A glycine in the middle of a helix left a small gap among the leucines and charged side chains of this site, on a PH domain-containing protein from Cellulophaga. The binder was a 113-residue nanobody. Every structure and outcome described here was computed, and none rests on a binding measurement.

Target sequence: MRTFNLTESDTTILLKKDKAEIENWIENLEFINTELEYFTEIETKILKDNSINQLIQTLKRGNTLKLGILYRCESNMSKIRECDSMQCDTYYLNNHEKNRTSYLEHMKLCYQLKTKIYDNLLKFKVT

Starting nanobody, numbered sequentially rather than by an antibody scheme: QVQLVESGGGLVQPGRSLRLSCAASGYPLSKSLMAWYRQAPGKQRELVASIYSEDFTDYADSVKGRFTISRDNGKNTVYLQMNSLKPEDTAVYYCNVAFRDYWGQGTQVTVSS

The two are predicted to dock like this:
């Protein structure tokens, strides 16, 4: 349970919220790994479209890279308490904002791939 | 209206280099997955390279280590640096906004002695 008390500093509250965000992003990207494997099967068995297969592989590689970055960020969150300056706190908070932007952009690409796959399935004739 | 204009193709000898450019108007490249495709006579169009960011690039196995995709968001332009060109690289090269059906007219690359 991720709760805060009224006496915690603003920095401590922000770092707890950032940790909770990273945990959620990791969970979502782990599910996307599974979804991309399903898309690979759909392409291989139904769509048989090499350009779609190549886009799926591009996003699989990107998803793996993003997960690796986030796992390292999650591991480093336990070390933030060793951070004893305003500059150190600012570094972690700014890095998290960069990670949020990168995560959201990746999620948008995954949504666009999913939409493209659905559009191609809807055009697919089953006769 | 979205327009993509490829340039930089030509006739070159094997082992030489070319740099292709794709200038976009009416659509920001900074938030798009951009791709280079090529189509040789009698073959299906194939993905050559794609870029979303400096950390999000991908290449076909046949061009890895020889081709580099990059972009300049200030010029709204994507580049394909093609080194160590082979006759098998002969094709019309197209740029594309991935997941959208925005295509350029293509630029011919011919690699022959």
């Amino acid at each position: 349970m991720r709760t805060f008390n009224l006496t915690e500093s603003d920095t401590t509250i922000l770092l707890k919220k950032d940790k909770a965000e990273i945990e959620n992003w990791i969970e979502n990207l782990e599910f996307i790994n599974t979804e991309l494997e399903y898309f690979t099967e759909i392409e291989t068995k139904i769509l048989k479209d090499n350009s779609i297969n190549q886009l799926i592989q591009t996003l699989k590689r990107g998803n793996t890279l993003k997960l690796g970055i986030l796992y390292r960020c999650e591991s480093n969150m336990s070390k933030i308490r060793e951070c004893d300056s305003m500059q150190c706190d600012t570094y972690y908070l700014n890095n998290h904002e960069k990670n949020r932007t990168s995560y959201l952009e990746h999620m948008k690409l995954c949504y666009q791939l999913k939409t493209k796959i659905y559009d191609n399935l809807l055009k697919f004739k089953v006769t | 209206q979205v327009q993509l204009v490829e340039s930089g193709g030509g006739l070159v000898q094997p082992g030489r280099s070319l740099r292709l450019s794709c200038a976009a108007s009416g659509y920001p490249l900074s938030k798009s997955l951009m791709a280079w495709y090529r189509q040789a006579p009698g073959k299906q169009r194939e993905l050559v390279a794609s870029i979303y960011s400096e950390d999000f690039t991908d290449y076909a196995d046949s061009v890895k280590g020889r081709f580099t995709i990059s972009r300049d968001n200030g010029k709204n332009t994507v580049y394909l640096q093609m080194n160590s060109l082979k006759p098998e690289d002969t094709a019309v090269y197209y740029c594309n906004v991935a997941f959208r059906d925005y295509w350029g007219q293509g630029t011919q690359v011919t690699v022959s002695s």

In the nanobody's CDR2 loop, Phe56 lay over that glycine, target Gly62, while Tyr52 met target Glu105 and Leu109. Phe99 in CDR3 rested against target Leu55, Gln112, Leu113 and Lys116. Each round added mutations to the baseline, the best nanobody up to that point.

Round 1 paired Lys31Gly in CDR1 with Asp55Ile in CDR2. The lysine had grazed target Lys108, and the aspartate had no steady partner. The modelled interaction became much stronger, making this the baseline. The pose shifted, with Ile55 settling on target Leu65 and the binder's Leu33 and Leu47 reaching target Leu55. Added hydrophobic contact probably helped, though neither mutation could be credited alone.

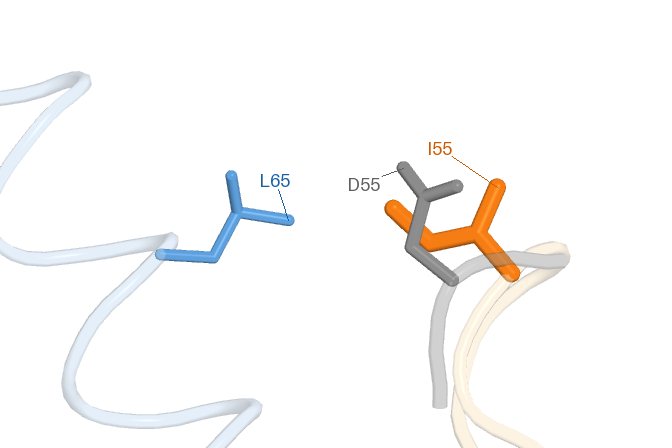
Asp55Ile beside target Leu65, with the old binder laid onto the new pose (old side chain gray, new one orange, target residues blue). In every panel, a dashed line is a polar contact in that particular model; the description keeps to bonds found in a majority of the models.

Round 2 tried Ser30Thr in CDR1 and Ala98Gln in CDR3. The serine had brushed target Glu105, and the alanine target Leu55 and Gln112. The variant ranked far lower. Gln98 pressed on target Leu55, but the pose moved and the binder's Leu33 and Leu47 both left that leucine, suggesting that the longer side chain displaced useful packing.

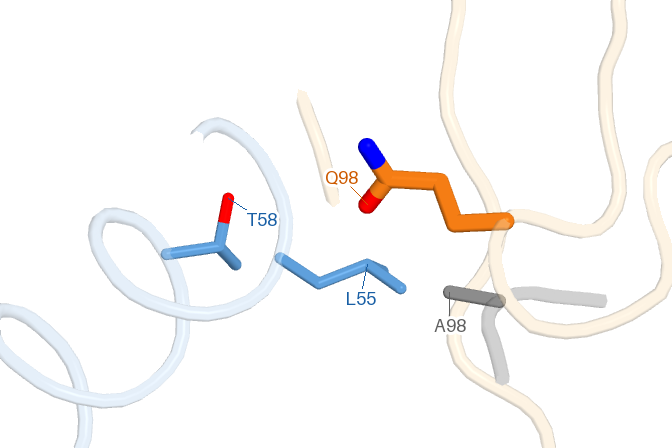
Ala98Gln with target Leu55 and Thr58.

Round 3 changed CDR2 with Tyr52Asp, Ile55Trp and Phe56Leu. The tyrosine had touched target Leu59, Gly62, Lys66 and Leu109 and hydrogen-bonded to His106. The isoleucine had met target Leu65, and the phenylalanine target Arg61, Gly62 and Leu65. Predicted binding weakened greatly. Asp52 and Trp55 found no steady partners, and Leu56 only skimmed target Gly62. New polar contacts nearby, including a salt bridge from Glu54 to target Lys66, apparently could not replace the lost packing.

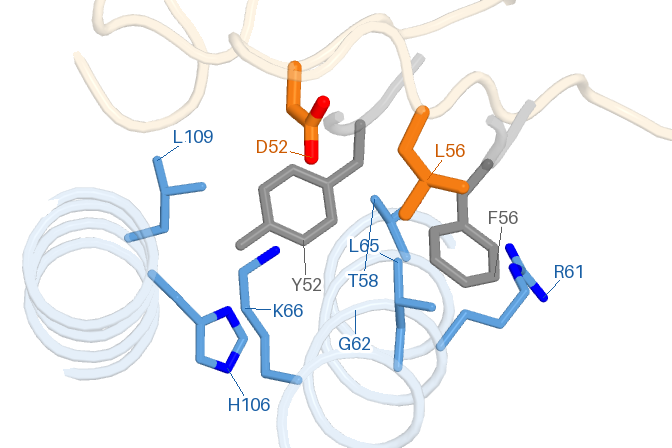
Tyr52Asp and Phe56Leu among target Arg61, Gly62, Leu65, His106 and Leu109.

Round 4 combined Gly31Lys, Leu33Val and Phe56Lys. In CDR1, the glycine had grazed target Glu105 and Leu109 and the leucine had bridged target Leu55 and Leu109, while Phe56 covered the patch around target Gly62. This design ranked far lower and could not be placed reliably on the target. Shortening one hydrophobic contact and putting a charge on another may have been responsible.

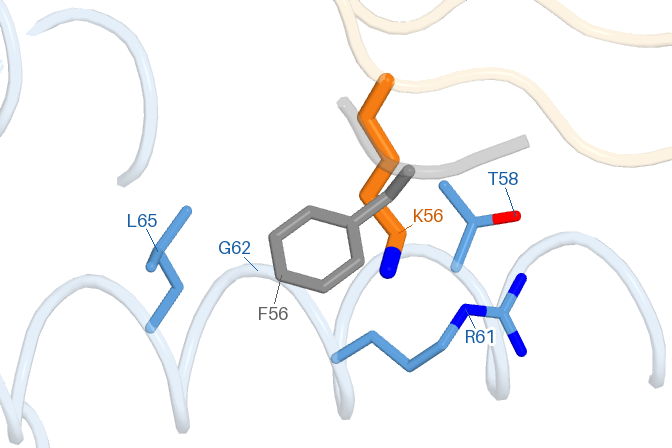
Phe56Lys with target Thr58, Arg61, Gly62 and Leu65.

Round 5 introduced Phe56Val and Asp58Gly in CDR2. The ring had lain on target Arg61, Gly62 and Leu65, and the aspartate had made a hydrogen bond to target Thr58 and a salt bridge to Arg61. The pair was predicted to strengthen binding and became the baseline. Val56 fitted against target Thr58, Arg61 and Gly62, Gly58 gave up both polar bonds, and Ala98 closed on target Leu55. Smaller residues perhaps let the nanobody sit more snugly.

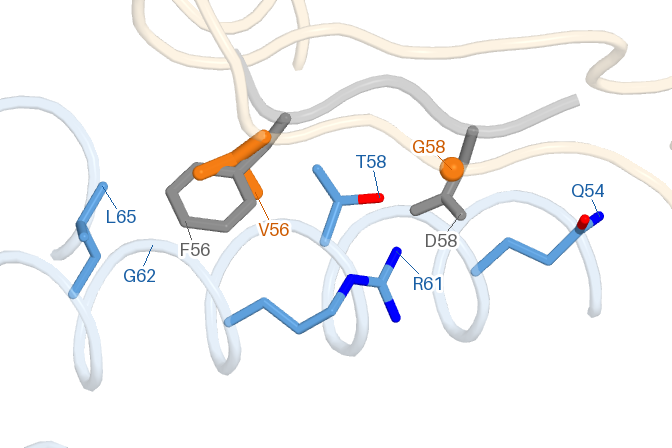
Phe56Val and Asp58Gly facing target Thr58, Arg61, Gly62 and Leu65.

Round 6 made Gly31Gln and Leu33Asp. The glycine had lightly touched target Glu105, and the leucine had sat among target Leu55, Thr58 and Leu109. The modelled interaction grew much weaker, and no dependable pose emerged. Burying a carboxylate between leucines strips it of water without offering a partner, so Asp33 was the likelier cause.

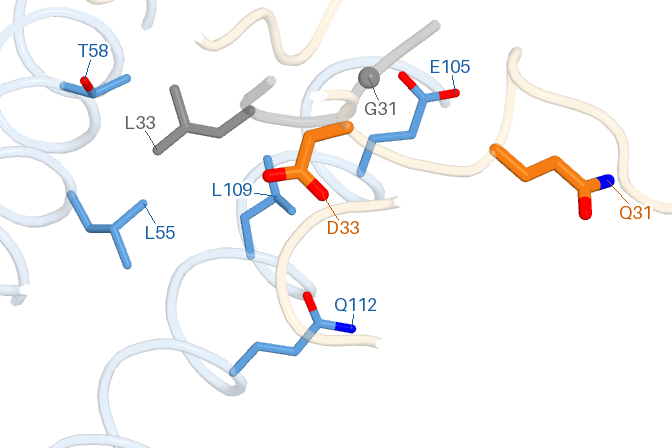
Leu33Asp and Gly31Gln with target Leu55, Thr58, Glu105 and Leu109.

Round 7 brought together Ser30Tyr, Gly58Asp and Phe99Leu. The serine had brushed target Glu105 and the glycine target Thr58 and Arg61, while the phenylalanine had packed against target Leu55, Leu109, Gln112 and Leu113. The result ranked far lower. Asp58 recovered its polar bonds, but Tyr30 found no partner, Leu99 fell short of target Leu109, and Leu33 lost target Leu55. Thinner packing on the leucines was a plausible explanation.

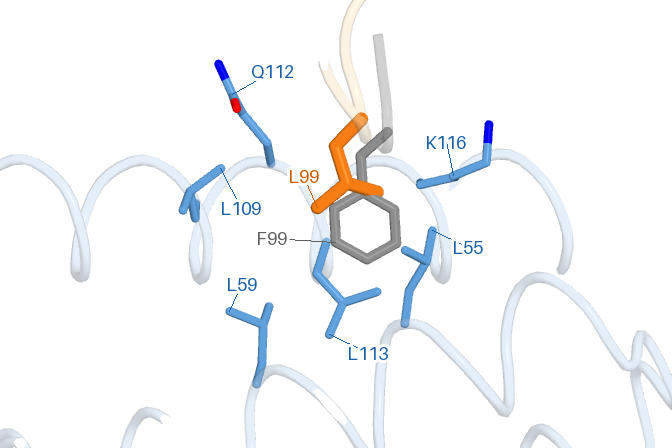
Phe99Leu among target Leu55, Leu59, Leu109, Gln112 and Leu113.

Round 8 tested Ser30Phe with Phe99Leu, again replacing the serine near target Glu105 and the ring among the target's leucines. Predicted binding weakened. Phe30 made no lasting contact, and Leu99 gained target Lys116 but once more missed Leu109. The repeated loss suggested that the ring's reach mattered, although position 30 had changed both times.

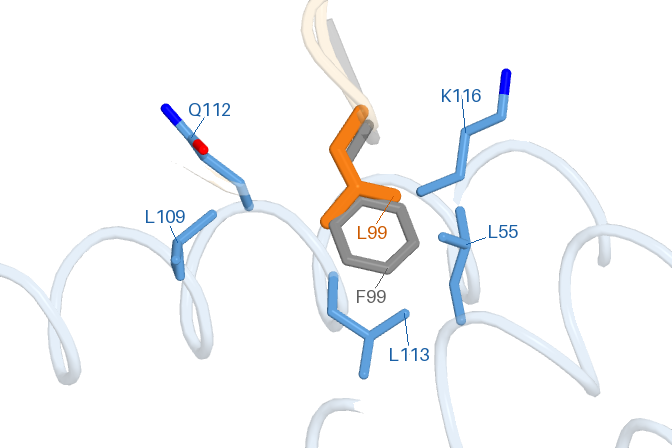
Phe99Leu with target Leu55, Leu109, Gln112, Leu113 and Lys116.

Round 9 applied Gly58Phe, where the glycine had skimmed target Thr58 and Arg61, and Phe99His, at the ring touching target Leu55, Leu109 and Leu113. The design ranked far lower, with no trustworthy pose. Histidine may have been too polar for the leucines, or Phe58 too bulky beside the helix.

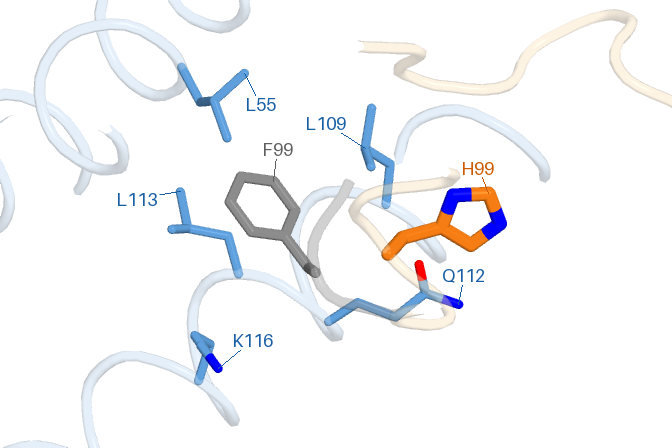
Phe99His near target Leu55, Leu109 and Leu113, with the variant laid onto the earlier design's pose.

Round 10 altered CDR2 through Ser50Pro, Tyr52Ile and Ser53Asp. Ser50 had hydrogen-bonded to target Thr58 and Tyr52 to target His106, while Ser53 had no steady contact. The modelled interaction got weaker. Pro50 and Ile52 both touched target Thr58, and Ile52 kept target Leu59 and Leu109, but Asp53 stayed unpaired. Losing both hydrogen bonds and the tyrosine's reach to target Gly62 and Lys66 probably accounted for the drop.

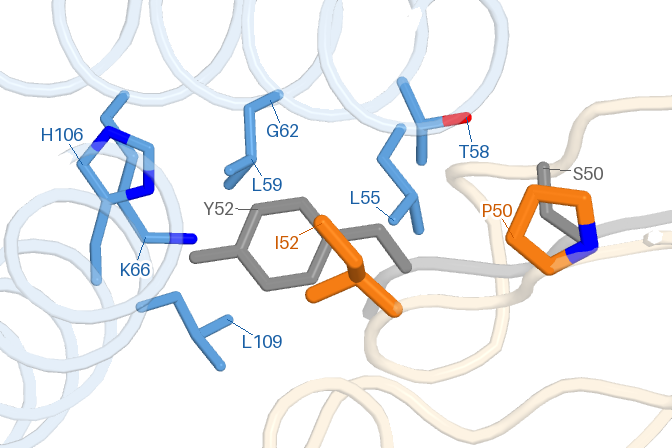
Tyr52Ile and Ser50Pro with target Thr58, Leu59, Lys66, His106 and Leu109.

Round 11 consisted of Ser30Leu and Ala98Met. The serine had grazed target Glu105, and the alanine had rested on target Leu55. These mutations were predicted to weaken binding sharply, and the pose became uncertain. As with glutamine earlier, position 98 seemed short of room for a long side chain, though neither test isolated it.

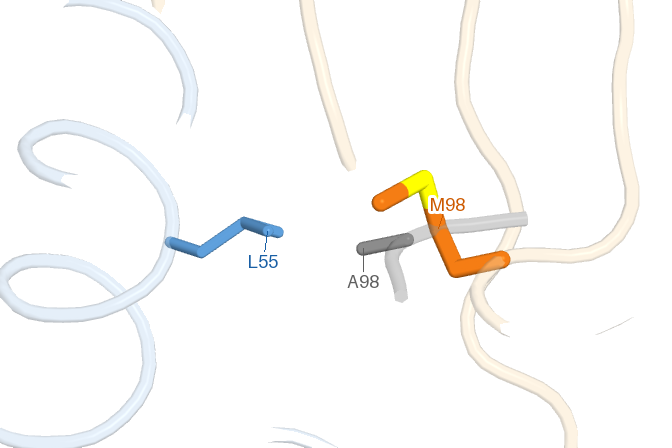
Ala98Met beside target Leu55.

Round 12 placed Phe99Arg and Arg100Leu in CDR3. The phenylalanine had occupied the target's leucine patch, and the arginine had leaned on target Gln112. The variant ranked far below the baseline and gave no reliable complex. The likely cost was moving a charge onto a surface better suited to a nonpolar ring.

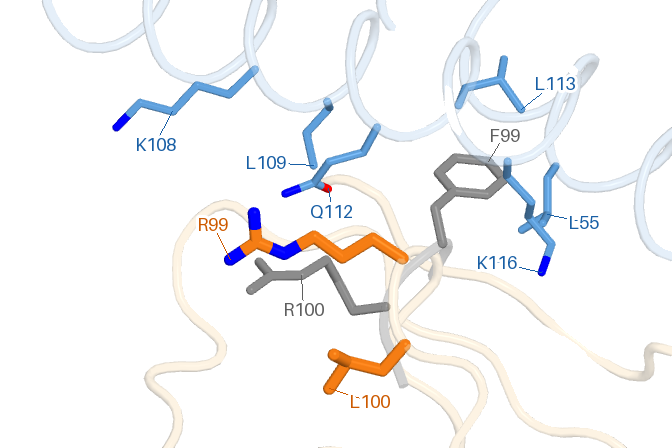
Phe99Arg and Arg100Leu with target Leu55, Lys108, Leu109, Gln112 and Leu113.

Round 13 tried Leu33Ile and Tyr52Thr. The leucine had touched target Leu55, Thr58 and Leu109, and the tyrosine had spanned both target helices. Modelled binding was weaker. Ile33 met target Leu59 and Leu109, Thr52 kept only Leu109, and the binder's Ile55, Val56 and Phe99 each lost some packing. As in round 3, Glu54 paired with target Lys66, seemingly too little to compensate.

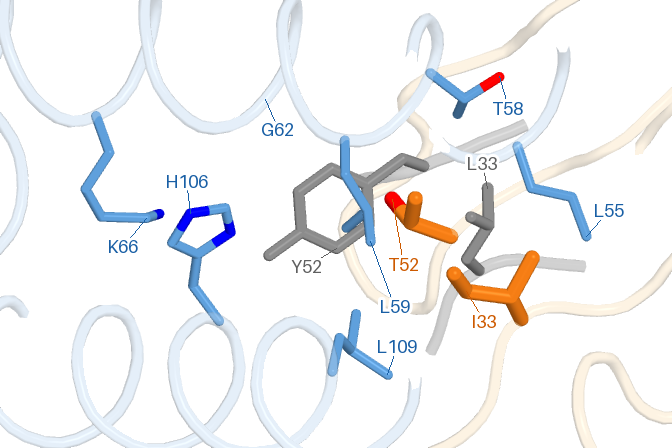
Tyr52Thr and Leu33Ile among target Leu55, Leu59, Lys66, His106 and Leu109.

Round 14 combined Gly31Asn and Tyr59Phe, at residues that had lightly touched target Glu105 and Gln54, respectively. The ranking was essentially unchanged, and the baseline stayed. Asn31 packed against target Glu105, while Phe59 still only brushed target Gln54. Both positions appeared peripheral enough to tolerate modest changes.

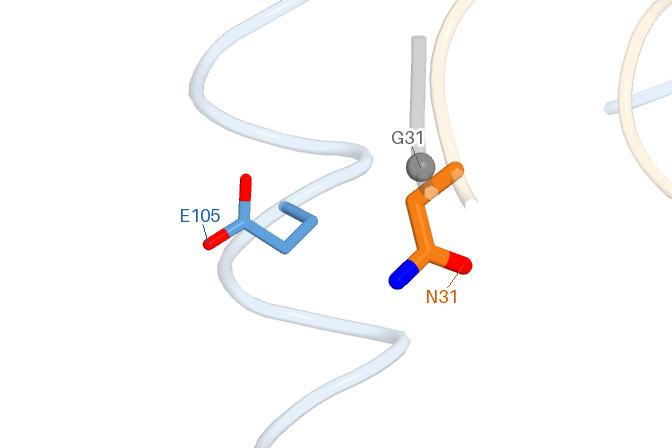
Gly31Asn beside target Glu105.

Round 15 introduced Ser53Asp and Gly58Asp. The serine had lacked a steady partner, and the glycine had skimmed target Thr58 and Arg61. Predicted binding held about level, so neither was kept. Asp53 formed a salt bridge with target Lys66 and Asp58 bonded to target Thr58 and Arg61, while Ala98 left target Leu55. Exposed salt bridges often barely repay the cost of displacing water, which may have applied here.

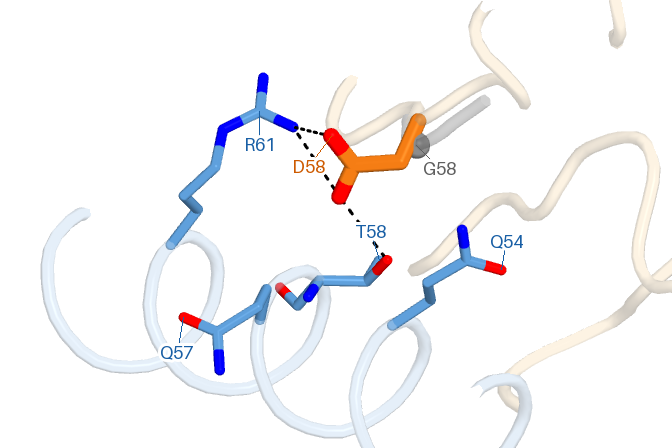
Gly58Asp facing target Gln54, Gln57, Thr58 and Arg61.

Round 16 made Ser50Leu and Arg100His. The serine had hydrogen-bonded to target Thr58, and the arginine had lain against target Gln112. The design ranked about even with the baseline, which was retained. Leu50 covered target Gln54, Leu55 and Thr58, and His100 hydrogen-bonded to target Gln112. However, the binder's Leu33 and Leu47 came off target Leu55, so gains and losses probably cancelled.

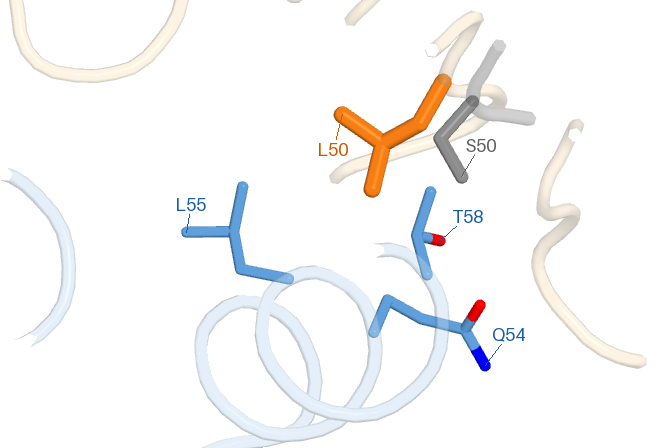
Ser50Leu with target Gln54, Leu55 and Thr58.

Round 17 tested Ser53Lys and Gly58Arg, at the unpartnered serine and the glycine near target Thr58 and Arg61. The modelled interaction weakened greatly, leaving no credible pose. Aspartates at these positions had paired with target Lys66 and Arg61, so repulsion between positive charges was a reasonable inference.

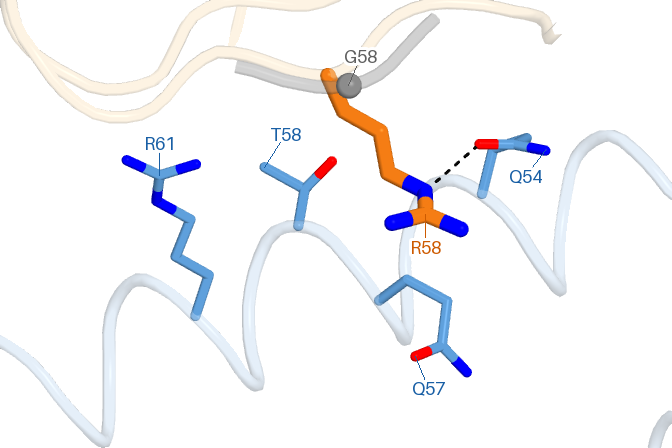
Gly58Arg with target Gln54, Gln57, Thr58 and Arg61.

Round 18 touched all three loops with Leu29Ile, Ile55Thr and Arg100Ser. Leu29 had made no steady contact, Ile55 had packed against target Leu65, and Arg100 against target Gln112. The variant ranked higher and became the baseline. Ile29 and Ser100 had no steady partners and Thr55 only grazed target Leu65, while Phe99 gained target Ile52 and Val56 lost target Thr58 and Gly62. These contacts did not readily explain the gain.

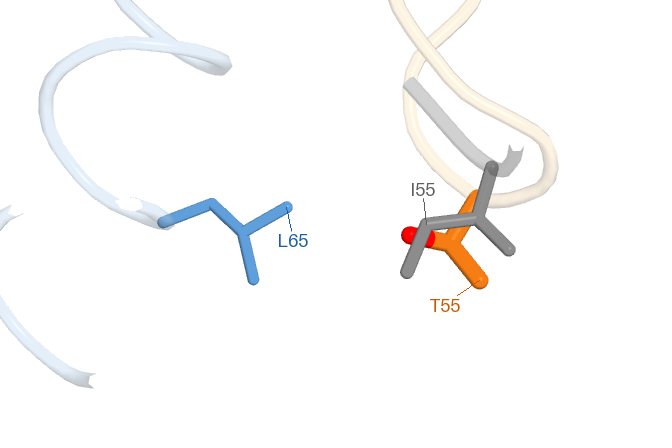
Ile55Thr beside target Leu65.

Round 19 paired Ala35Leu in CDR1 with Tyr52His. The alanine had brushed target Leu55, and the tyrosine had contacted target Leu59, Gly62, Lys66, His106 and Leu109. The pair was predicted to weaken binding. His52 kept target Leu109 and the hydrogen bond to His106 but lost the rest. Leu35 reached target Leu55 as the binder's Leu33 and Ala98 left it. The smaller ring, crowding by the new leucine, or both may have been responsible.

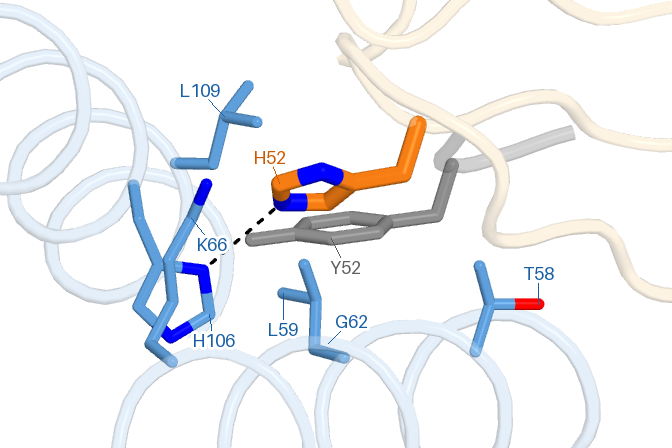
Tyr52His among target Leu59, Gly62, Lys66, His106 and Leu109.

The best design was the baseline from round 18, carrying Leu29Ile, Lys31Gly, Asp55Thr, Phe56Val, Asp58Gly and Arg100Ser. It ranked far higher than the start, and its interface was predicted with confidence.

Final sequence: QVQLVESGGGLVQPGRSLRLSCAASGYPISGSLMAWYRQAPGKQRELVASIYSETVTGYADSVKGRFTISRDNGKNTVYLQMNSLKPEDTAVYYCNVAFSDYWGQGTQVTVSS

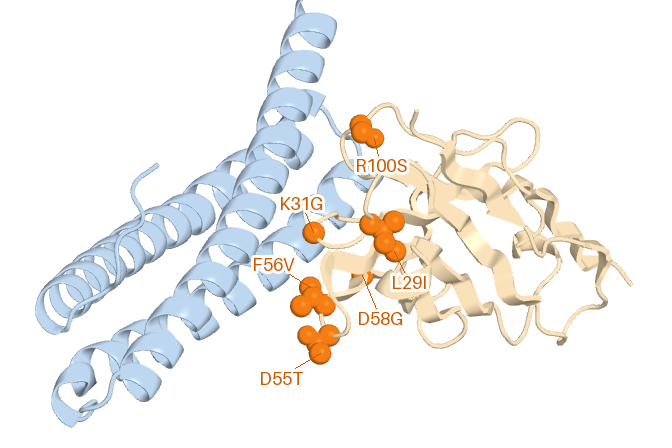
The whole final complex, with the target pale blue, the binder pale orange and the side chains that differ from the start as orange spheres.

Against this target, the predictions favored hydrophobic cover for the helical face around Leu55 and Leu109. The binder's Leu33 and Phe99 touched both leucines, supported by a small Ala98 and framework Leu47. Tyr52 spanned the helices and hydrogen-bonded to target His106. Every variant that replaced Leu33, Tyr52, Ala98 or Phe99 ranked lower, although always alongside other mutations.

Around that core, the predictions favored compact residues at binder positions 31, 56 and 58, and accepted small polar ones at 50, 55 and 100. Extra salt bridges brought no evident gain. The changes to avoid, by these predictions, were charged or polar side chains at 33 and 99, smaller replacements for the rings at 52 and 99, long side chains at 98, added bulk at 30, and positive charges at 53 and 58, which faced the target's Lys66 and Arg61.